Student: The target is a DHHA1 domain-containing protein from Candidatus Nanohaloarchaea: MQDEFNEVMDNYENEREIDREKMIIFFELESDFNITSSISTNMSTKTPDWIHLVIQKDEEANISARCQSGRVDLGKLMRKALPEEAVENGAEAGGHAKAAGASMDIEYLDEFKDNFTEIVD

The starting antibody Fv, numbered sequentially along its heavy (H:) and light (L:) chains, is: VH: EVQLVESGGGLIQPGGSLRLSCAASGLTISDYAMHWVRQAPGKGLEWVSVLDNQGNTAYADSVKGRFTISRNNSKNTLYLQMNSLRAEDTAIYYCARSFFGTIRSWGQGTLVTVSS VL: DIQMTQSPSSVSASVGDRVTITCRASQGIDDDVAWYQQKPGKAPQLLIYAAEDLQSGVPPRFSGSGSGTDFTLTITSLQPEDFASYYCQQTYDETHLTFGGGTKVEIK

Co-folded model of the target and the binder:
């Protein structure tokens, strides 16, 4: 776990996607789910006004979201961004203003990201 | 398909001990917050304990110090060790999986009867 | 602990009736309320989460509303399969869940 975490962080700067207008950072990885919360916490501490989405991808997408300043309500955003078909097929989202999560089949991830970006002010 | 199957319930005298098991399929229990929730005959739902995906535990005041929640990840099984059982612990015990506090999956329950 | 005070404890109703069940939290909990249906001899099932969002497969005659401390579950036209017990649950404190006392909906 620690070696895997370190390897992931070595690649963070090169692999993150940034929306500077809406202050969103997406970071996608294909690693153990157990490290997404640690990664999102580490990243979000340095930039508390930014929305950080750490996404673990395999057959499912598992998302850990942080916005430590609380400028948005992540729980509401994550639920609102879920595609209707994804929910019908078992997607779930939840959480609170500063920390939230979602899970969905991988085929819905791109639509979720588009929806999420659209609804963020 | 997610399934949670409880076992280990039965009849026990006050002061006795039981260990409940919850075998899970269709999900990896170490990825989620897992709970025990109980329901006394003819009564409402009462939360008992949680074991979250970080290994943290919490307990209802009524069971604190007597019950211990744990899991075996290789068996994908959740446990509730119940010691110093009392008549008021008589209930159906449900295994439950939550997502941010909302229970999304329930087992069928196992009956524990504590009676002289 | 966040206490959930649910009322009424029971209601007798006929098919087609409108049924309203309320839940009050002992502190503000935003929209962090779930509602469960439990039929006799069965485990509970999720109906509503985040105060107003219907779980997949739940008929639209069920609705939830509220925020802060006061929450409502409404069945707009009671059907035979809706005679059951209903529970609210706060989801705000994920490390100490609490349920309302329950409402038994019985046939008149």

Tutor: Every structure and effect here is a computer prediction, and none is a binding measurement.

Student: What does H:p.Thr28Ile do?

Tutor: Computed binding stays about level. Neither side chain at this CDR-H1 position makes a lasting target contact, although L:Ala50 loses touch with target Arg79. The starting design remains the parent sequence.

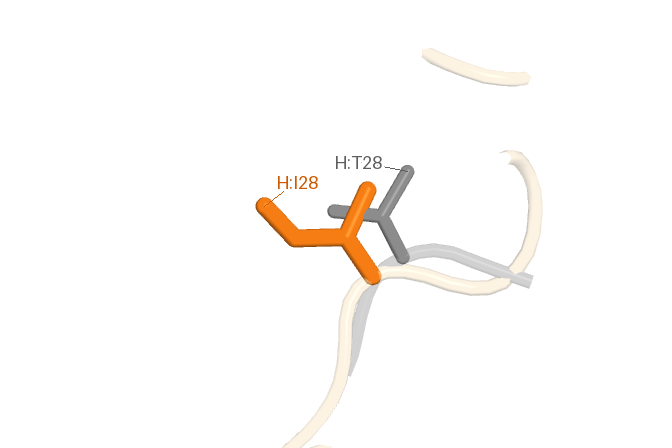
H:p.Thr28Ile, with the old side chain gray and the new one orange; target residues, blue in these close-ups, are too distant to appear. Here and below, any dashes link polar atoms that lie close in one sampled model; some don't hold up in repeat predictions, and the text doesn't count them.

Student: And H:p.Phe100Asp, in CDR-H3?

Tutor: Computed binding goes down sharply. H:Phe100 lies against target Gly94, Gly95, Ala100 and Gly101, whereas the mutant cannot be placed reliably. Such small residues leave strand backbone exposed, which probably suits a flat ring much better than a short, charged group that is costly to bury.

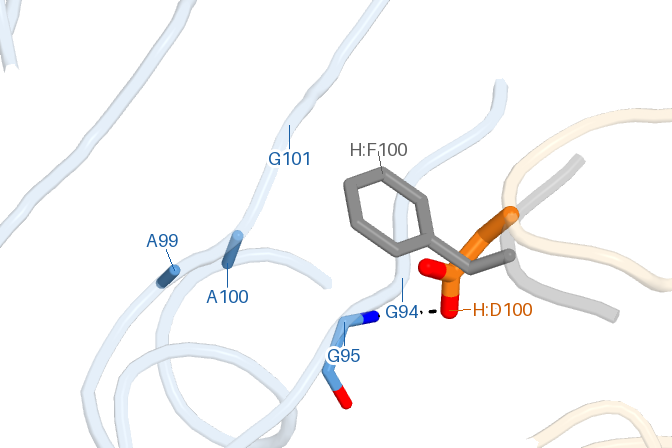
H:p.Phe100Asp beside target Gly94, Gly95, Ala99, Ala100 and Gly101.

Student: What about L:p.Tyr49Gly + L:p.Ala50Arg?

Tutor: Computed binding goes up, making this the parent sequence. Both old residues rested against target Arg79. L:Gly49, in the framework, has no lasting contact, but L:Arg50 in CDR-L2 forms a salt bridge with target Asp73, makes backbone-mediated hydrogen bonds with Lys76 and Gly95, and leans on His96.

Elsewhere, H:Arg104 pairs with target Glu92, H:Phe100 trades target Gly94 for His96, and L:Asp31 shifts from target Arg79 to Lys76. Arginine's reach and charge plausibly help, though neither mutation is tested alone.

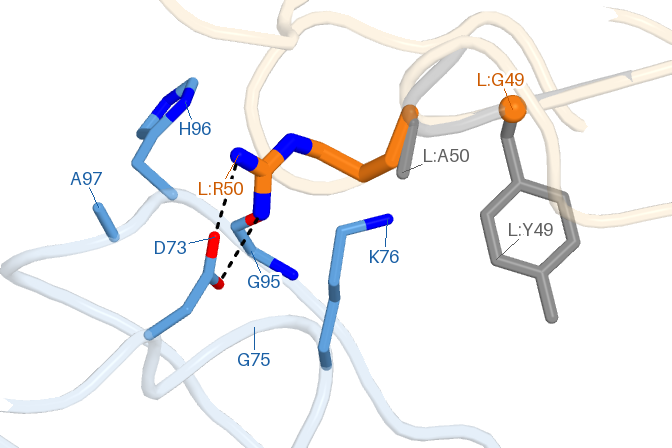
L:p.Tyr49Gly + L:p.Ala50Arg near target Asp73, Lys76, Gly95 and His96, with the old binder overlaid on the new pose.

Student: How does H:p.Arg97Leu + L:p.Leu54Gln fare?

Tutor: Here computed binding goes down. Leucine cannot keep the salt bridge from H:Arg97, in CDR-H3, to target Glu92, and CDR-L2 position 54 loses its backbone hydrogen bond to target Arg79. H:Phe99 also leaves target Glu92, while L:Asp31 and L:Arg50 lose contacts with target Lys76. Either mutation could be responsible.

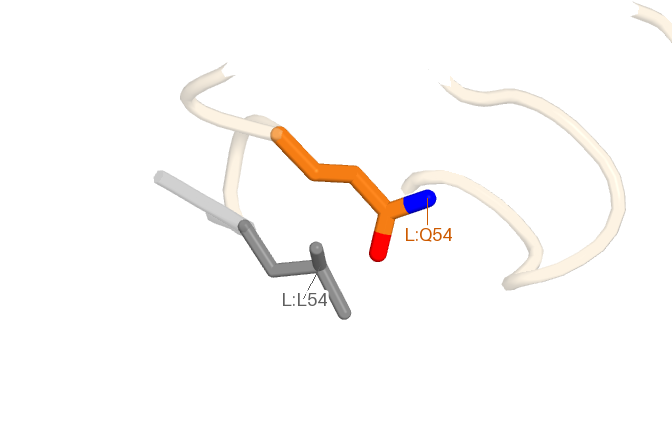
L:p.Leu54Gln, with no target residue near enough to draw.

Student: And H:p.Gln54Ile + H:p.Arg97Ile?

Tutor: Again, computed binding goes down. Position 54 in CDR-H2 has no stable contact before or after. H:Ile97 gives up the bridge to target Glu92, and the same neighboring contacts with Glu92 and Lys76 disappear. That repetition points toward the missing arginine.

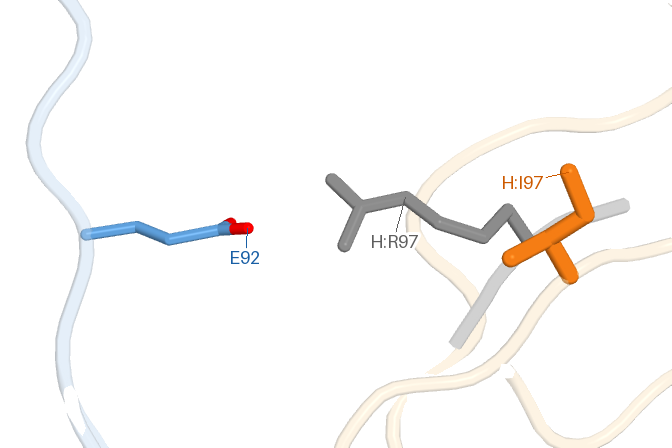
H:p.Arg97Ile beside target Glu92.

Student: What happens with H:p.Phe100Asn + H:p.Arg104Ile?

Tutor: Computed binding goes down steeply, with no dependable placement. In the parent sequence, H:Phe100 covers target Gly95, His96 and Ala99 through Gly101, while H:Arg104, also in CDR-H3, bridges to target Glu92. The design removes both a broad ring and a charge pair, so their shares are unclear.

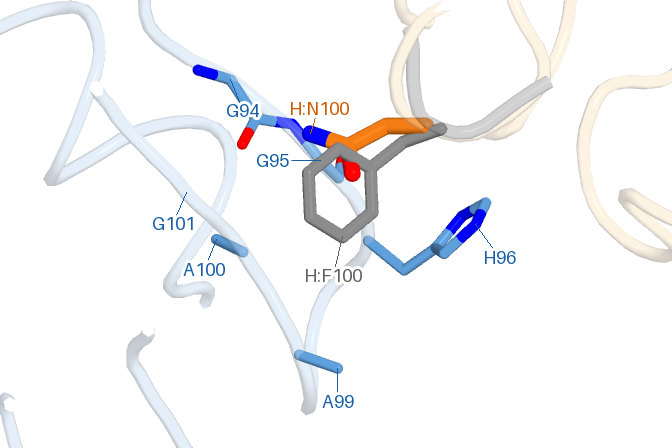
H:p.Phe100Asn overlaid on the parent sequence's pose, near target Gly94 through His96 and Ala99 through Gly101.

Student: What about H:p.Phe100Ile + L:p.Asp31Leu + L:p.Thr91Ala?

Tutor: Computed binding goes far down, and the pose is again uncertain. Besides the ring, this removes the CDR-L1 aspartate that pairs with target Lys76 and a CDR-L3 threonine that only grazes target His96. Branched isoleucine may fit the flat patch poorly despite being hydrophobic, but the other mutations cloud that inference.

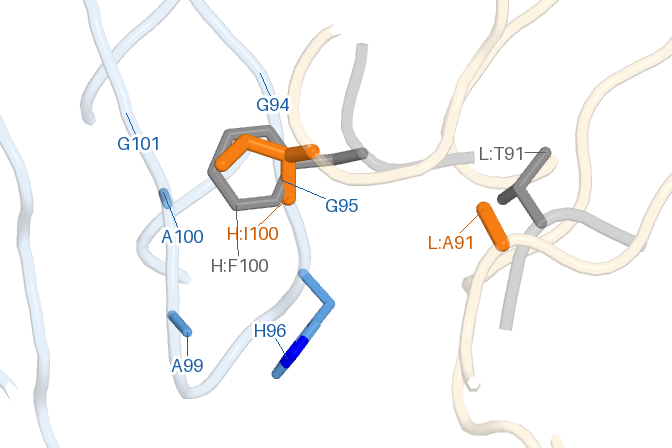
H:p.Phe100Ile and L:p.Thr91Ala near target Gly94 through His96 and Ala99 through Gly101.

Student: And H:p.Phe100Trp + L:p.Arg50Ala + L:p.Asp53Tyr?

Tutor: Computed binding is essentially unchanged, so the parent sequence stays. H:Trp100 covers the old patch plus target Gly94. L:Ala50 drops the arginine's contacts and rests on target Arg79. L:Tyr53, in CDR-L2, still touches Arg79 but loses the aspartate's salt bridges to it and to target Lys76. The H:Arg104 and L:Asp31 bridges also go. Gains and losses may be cancelling.

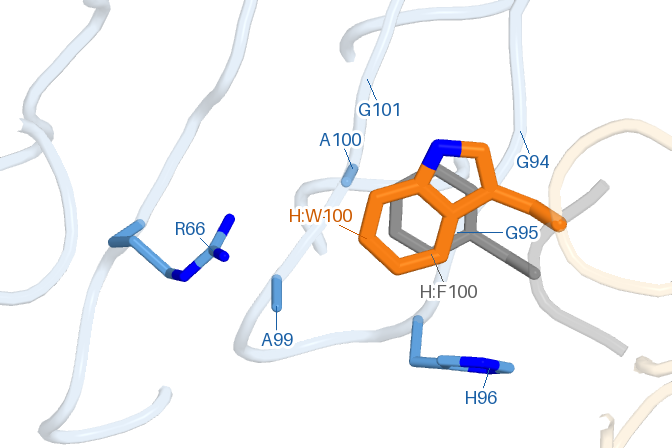
H:p.Phe100Trp near target Arg66, Gly94 through His96 and Ala99 through Gly101.

Student: What does H:p.Asn53Ser + H:p.Arg97Trp + L:p.Leu54Ile do?

Tutor: It sends computed binding down sharply. H:Trp97 merely brushes target Glu92, where arginine made a salt bridge. CDR-H2 position 53 loses a faint contact with target Asn34, L:Ile54 lacks the backbone bond to target Arg79, and several light-chain contacts with target Lys76 vanish. Bulk seems no substitute for charge, though the contacts don't explain why this drop is so large.

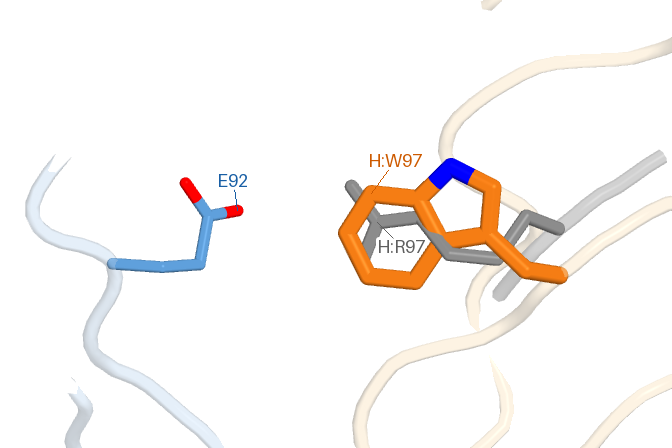
H:p.Arg97Trp beside target Glu92.

Student: How about H:p.Arg97Tyr + L:p.Leu54Tyr + L:p.Gln55Glu?

Tutor: Computed binding goes down. H:Tyr97 hydrogen-bonds to target Glu92 but offers no positive charge. The two CDR-L2 positions lose their backbone bond and glancing contact with target Arg79, and contacts with target Lys76 thin out again. A neutral donor may not replace the salt bridge, although the light-chain mutations could contribute.

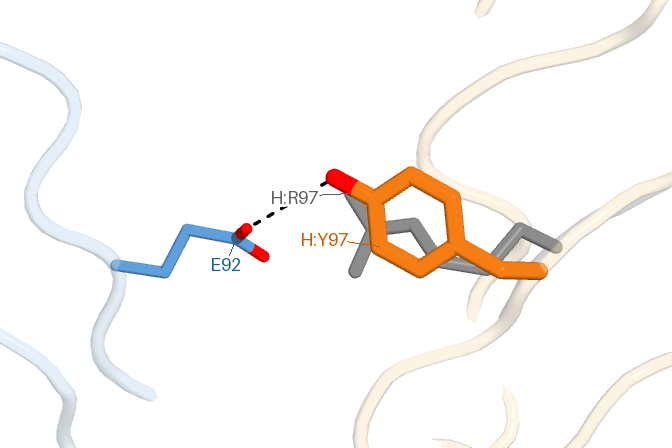
H:p.Arg97Tyr beside target Glu92.

Student: And H:p.Phe100Trp alone?

Tutor: Computed binding goes up, and this becomes the parent sequence. The larger ring adds target Gly94 to the patch, while H:Phe99 gains target Ala102 and L:Arg50 gains target Gly75. Wider coverage apparently outweighs losing the backbone bond to target His96, the H:Arg104 bridge and some contacts with target Lys76. It also suggests that L:p.Arg50Ala + L:p.Asp53Tyr together offset this benefit earlier.

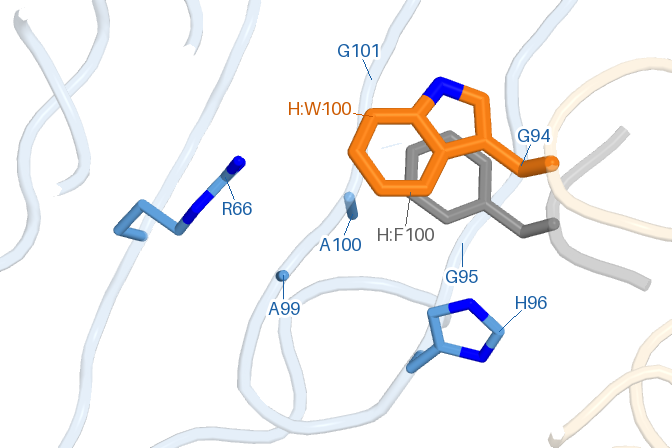
H:p.Phe100Trp alongside target Arg66, Gly94 through His96 and Ala99 through Gly101.

Student: What about H:p.Phe99Leu + L:p.Asp31Arg?

Tutor: Computed binding goes down a long way. H:Phe99 in CDR-H3 spans target Glu92, Ala93, Gly94, Gly101 and Ala102, but leucine keeps only Glu92. L:Arg31 turns a salt bridge with target Lys76 into a meeting of positive charges, although it removes an acid from beside target Asp73. L:Asp53 gains contact with target Arg79, yet lost coverage and repulsion could each outweigh that.

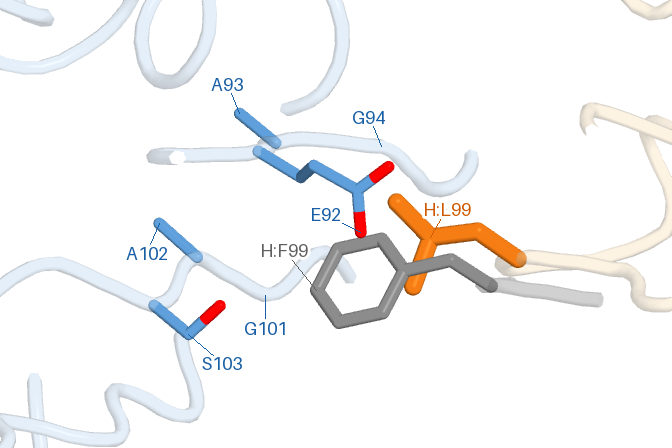
H:p.Phe99Leu near target Glu92 through Gly94 and Gly101 through Ser103.

Student: And H:p.Arg97Asn + H:p.Trp100Asn + L:p.Asp32Leu?

Tutor: Computed binding goes down heavily, and no trustworthy pose emerges. The design removes the arginine facing target Glu92, the ring over the glycine-rich patch, and a CDR-L1 aspartate that hydrogen-bonds to target His96. Any of these losses could matter.

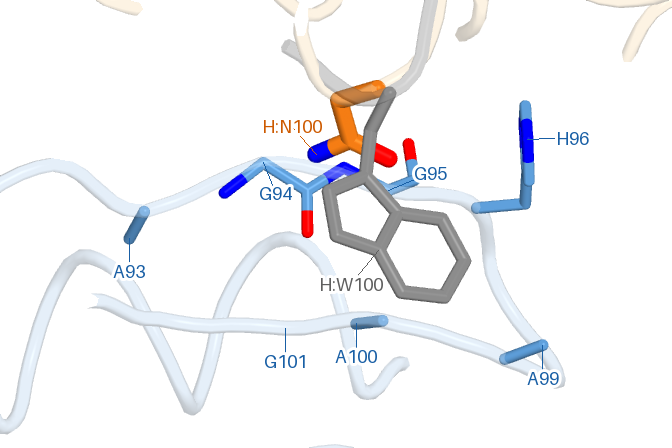
H:p.Trp100Asn overlaid on the parent sequence's pose, near target Ala93 through His96 and Ala99 through Gly101.

Student: What happens with H:p.Gln54Asp + L:p.Gly49Asp + L:p.Ser56Leu?

Tutor: Computed binding goes up, and all three are carried forward. In CDR-L2, L:Ser56 only skimmed target Val87, whereas leucine settles against Glu88 in that helix, perhaps thanks to its longer nonpolar side chain. L:Asp49 lightly touches target Arg79, Ala93 and Gly94, where glycine had no stable contact, and its charge may suit Arg79. H:Asp54 loses a faint contact with target Asn34. No single mutation can take the credit.

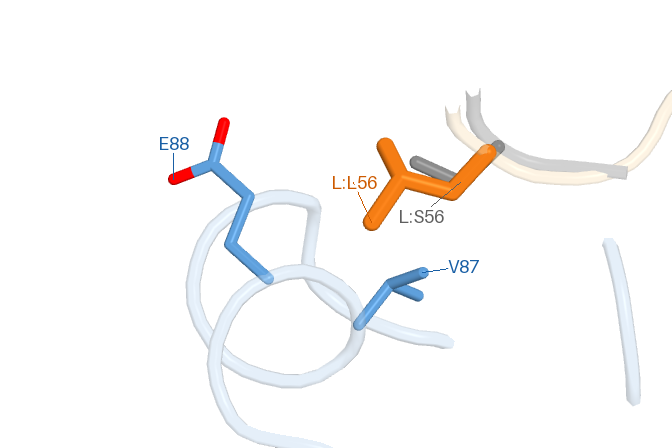
L:p.Ser56Leu beside target Val87 and Glu88.

Student: Which design is best overall?

Tutor: That one, with a confidently modelled interface and computed binding far above the start. It carries H:p.Gln54Asp + H:p.Phe100Trp + L:p.Tyr49Asp + L:p.Ala50Arg + L:p.Ser56Leu.

Its sequence is: VH: EVQLVESGGGLIQPGGSLRLSCAASGLTISDYAMHWVRQAPGKGLEWVSVLDNDGNTAYADSVKGRFTISRNNSKNTLYLQMNSLRAEDTAIYYCARSFWGTIRSWGQGTLVTVSS VL: DIQMTQSPSSVSASVGDRVTITCRASQGIDDDVAWYQQKPGKAPQLLIDRAEDLQLGVPPRFSGSGSGTDFTLTITSLQPEDFASYYCQQTYDETHLTFGGGTKVEIK

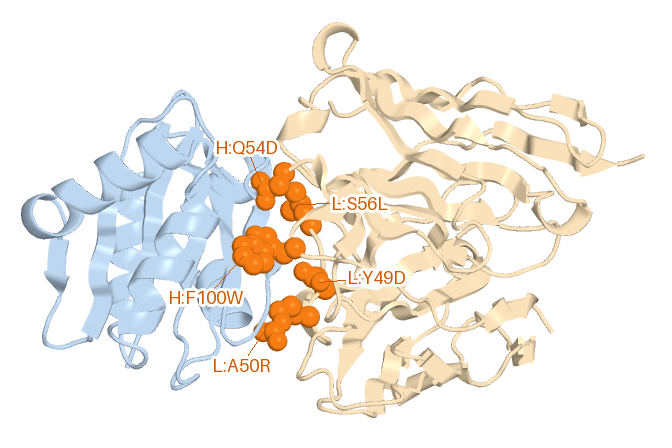
The final complex, with the target pale blue, the binder pale orange and side chains that differ from the start as orange spheres.

Student: So what does this target want from a binder?

Tutor: The predictions favor broad aromatic rings over its glycine- and alanine-rich strands, as H:Phe99 and H:Trp100 provide. The evidence is clearest at H:100, where single mutations put tryptophan above phenylalanine and aspartate far below it.

Around that core, they favor matched charges: H:Arg97 facing target Glu92, L:Arg50 reaching target Asp73, and light-chain acids such as L:Asp31, L:Glu52 and L:Asp53 near target Lys76 and Arg79. L:Asp32 and L:Glu94 hydrogen-bond to target His96, and L:Leu56 adds contact with target Glu88. These preferences are less certain, since they rest on combined mutations or on contacts alone.

They argue against nonaromatic residues at H:99 or H:100, uncharged replacements for H:Arg97, and a positive charge at L:31 beside target Lys76.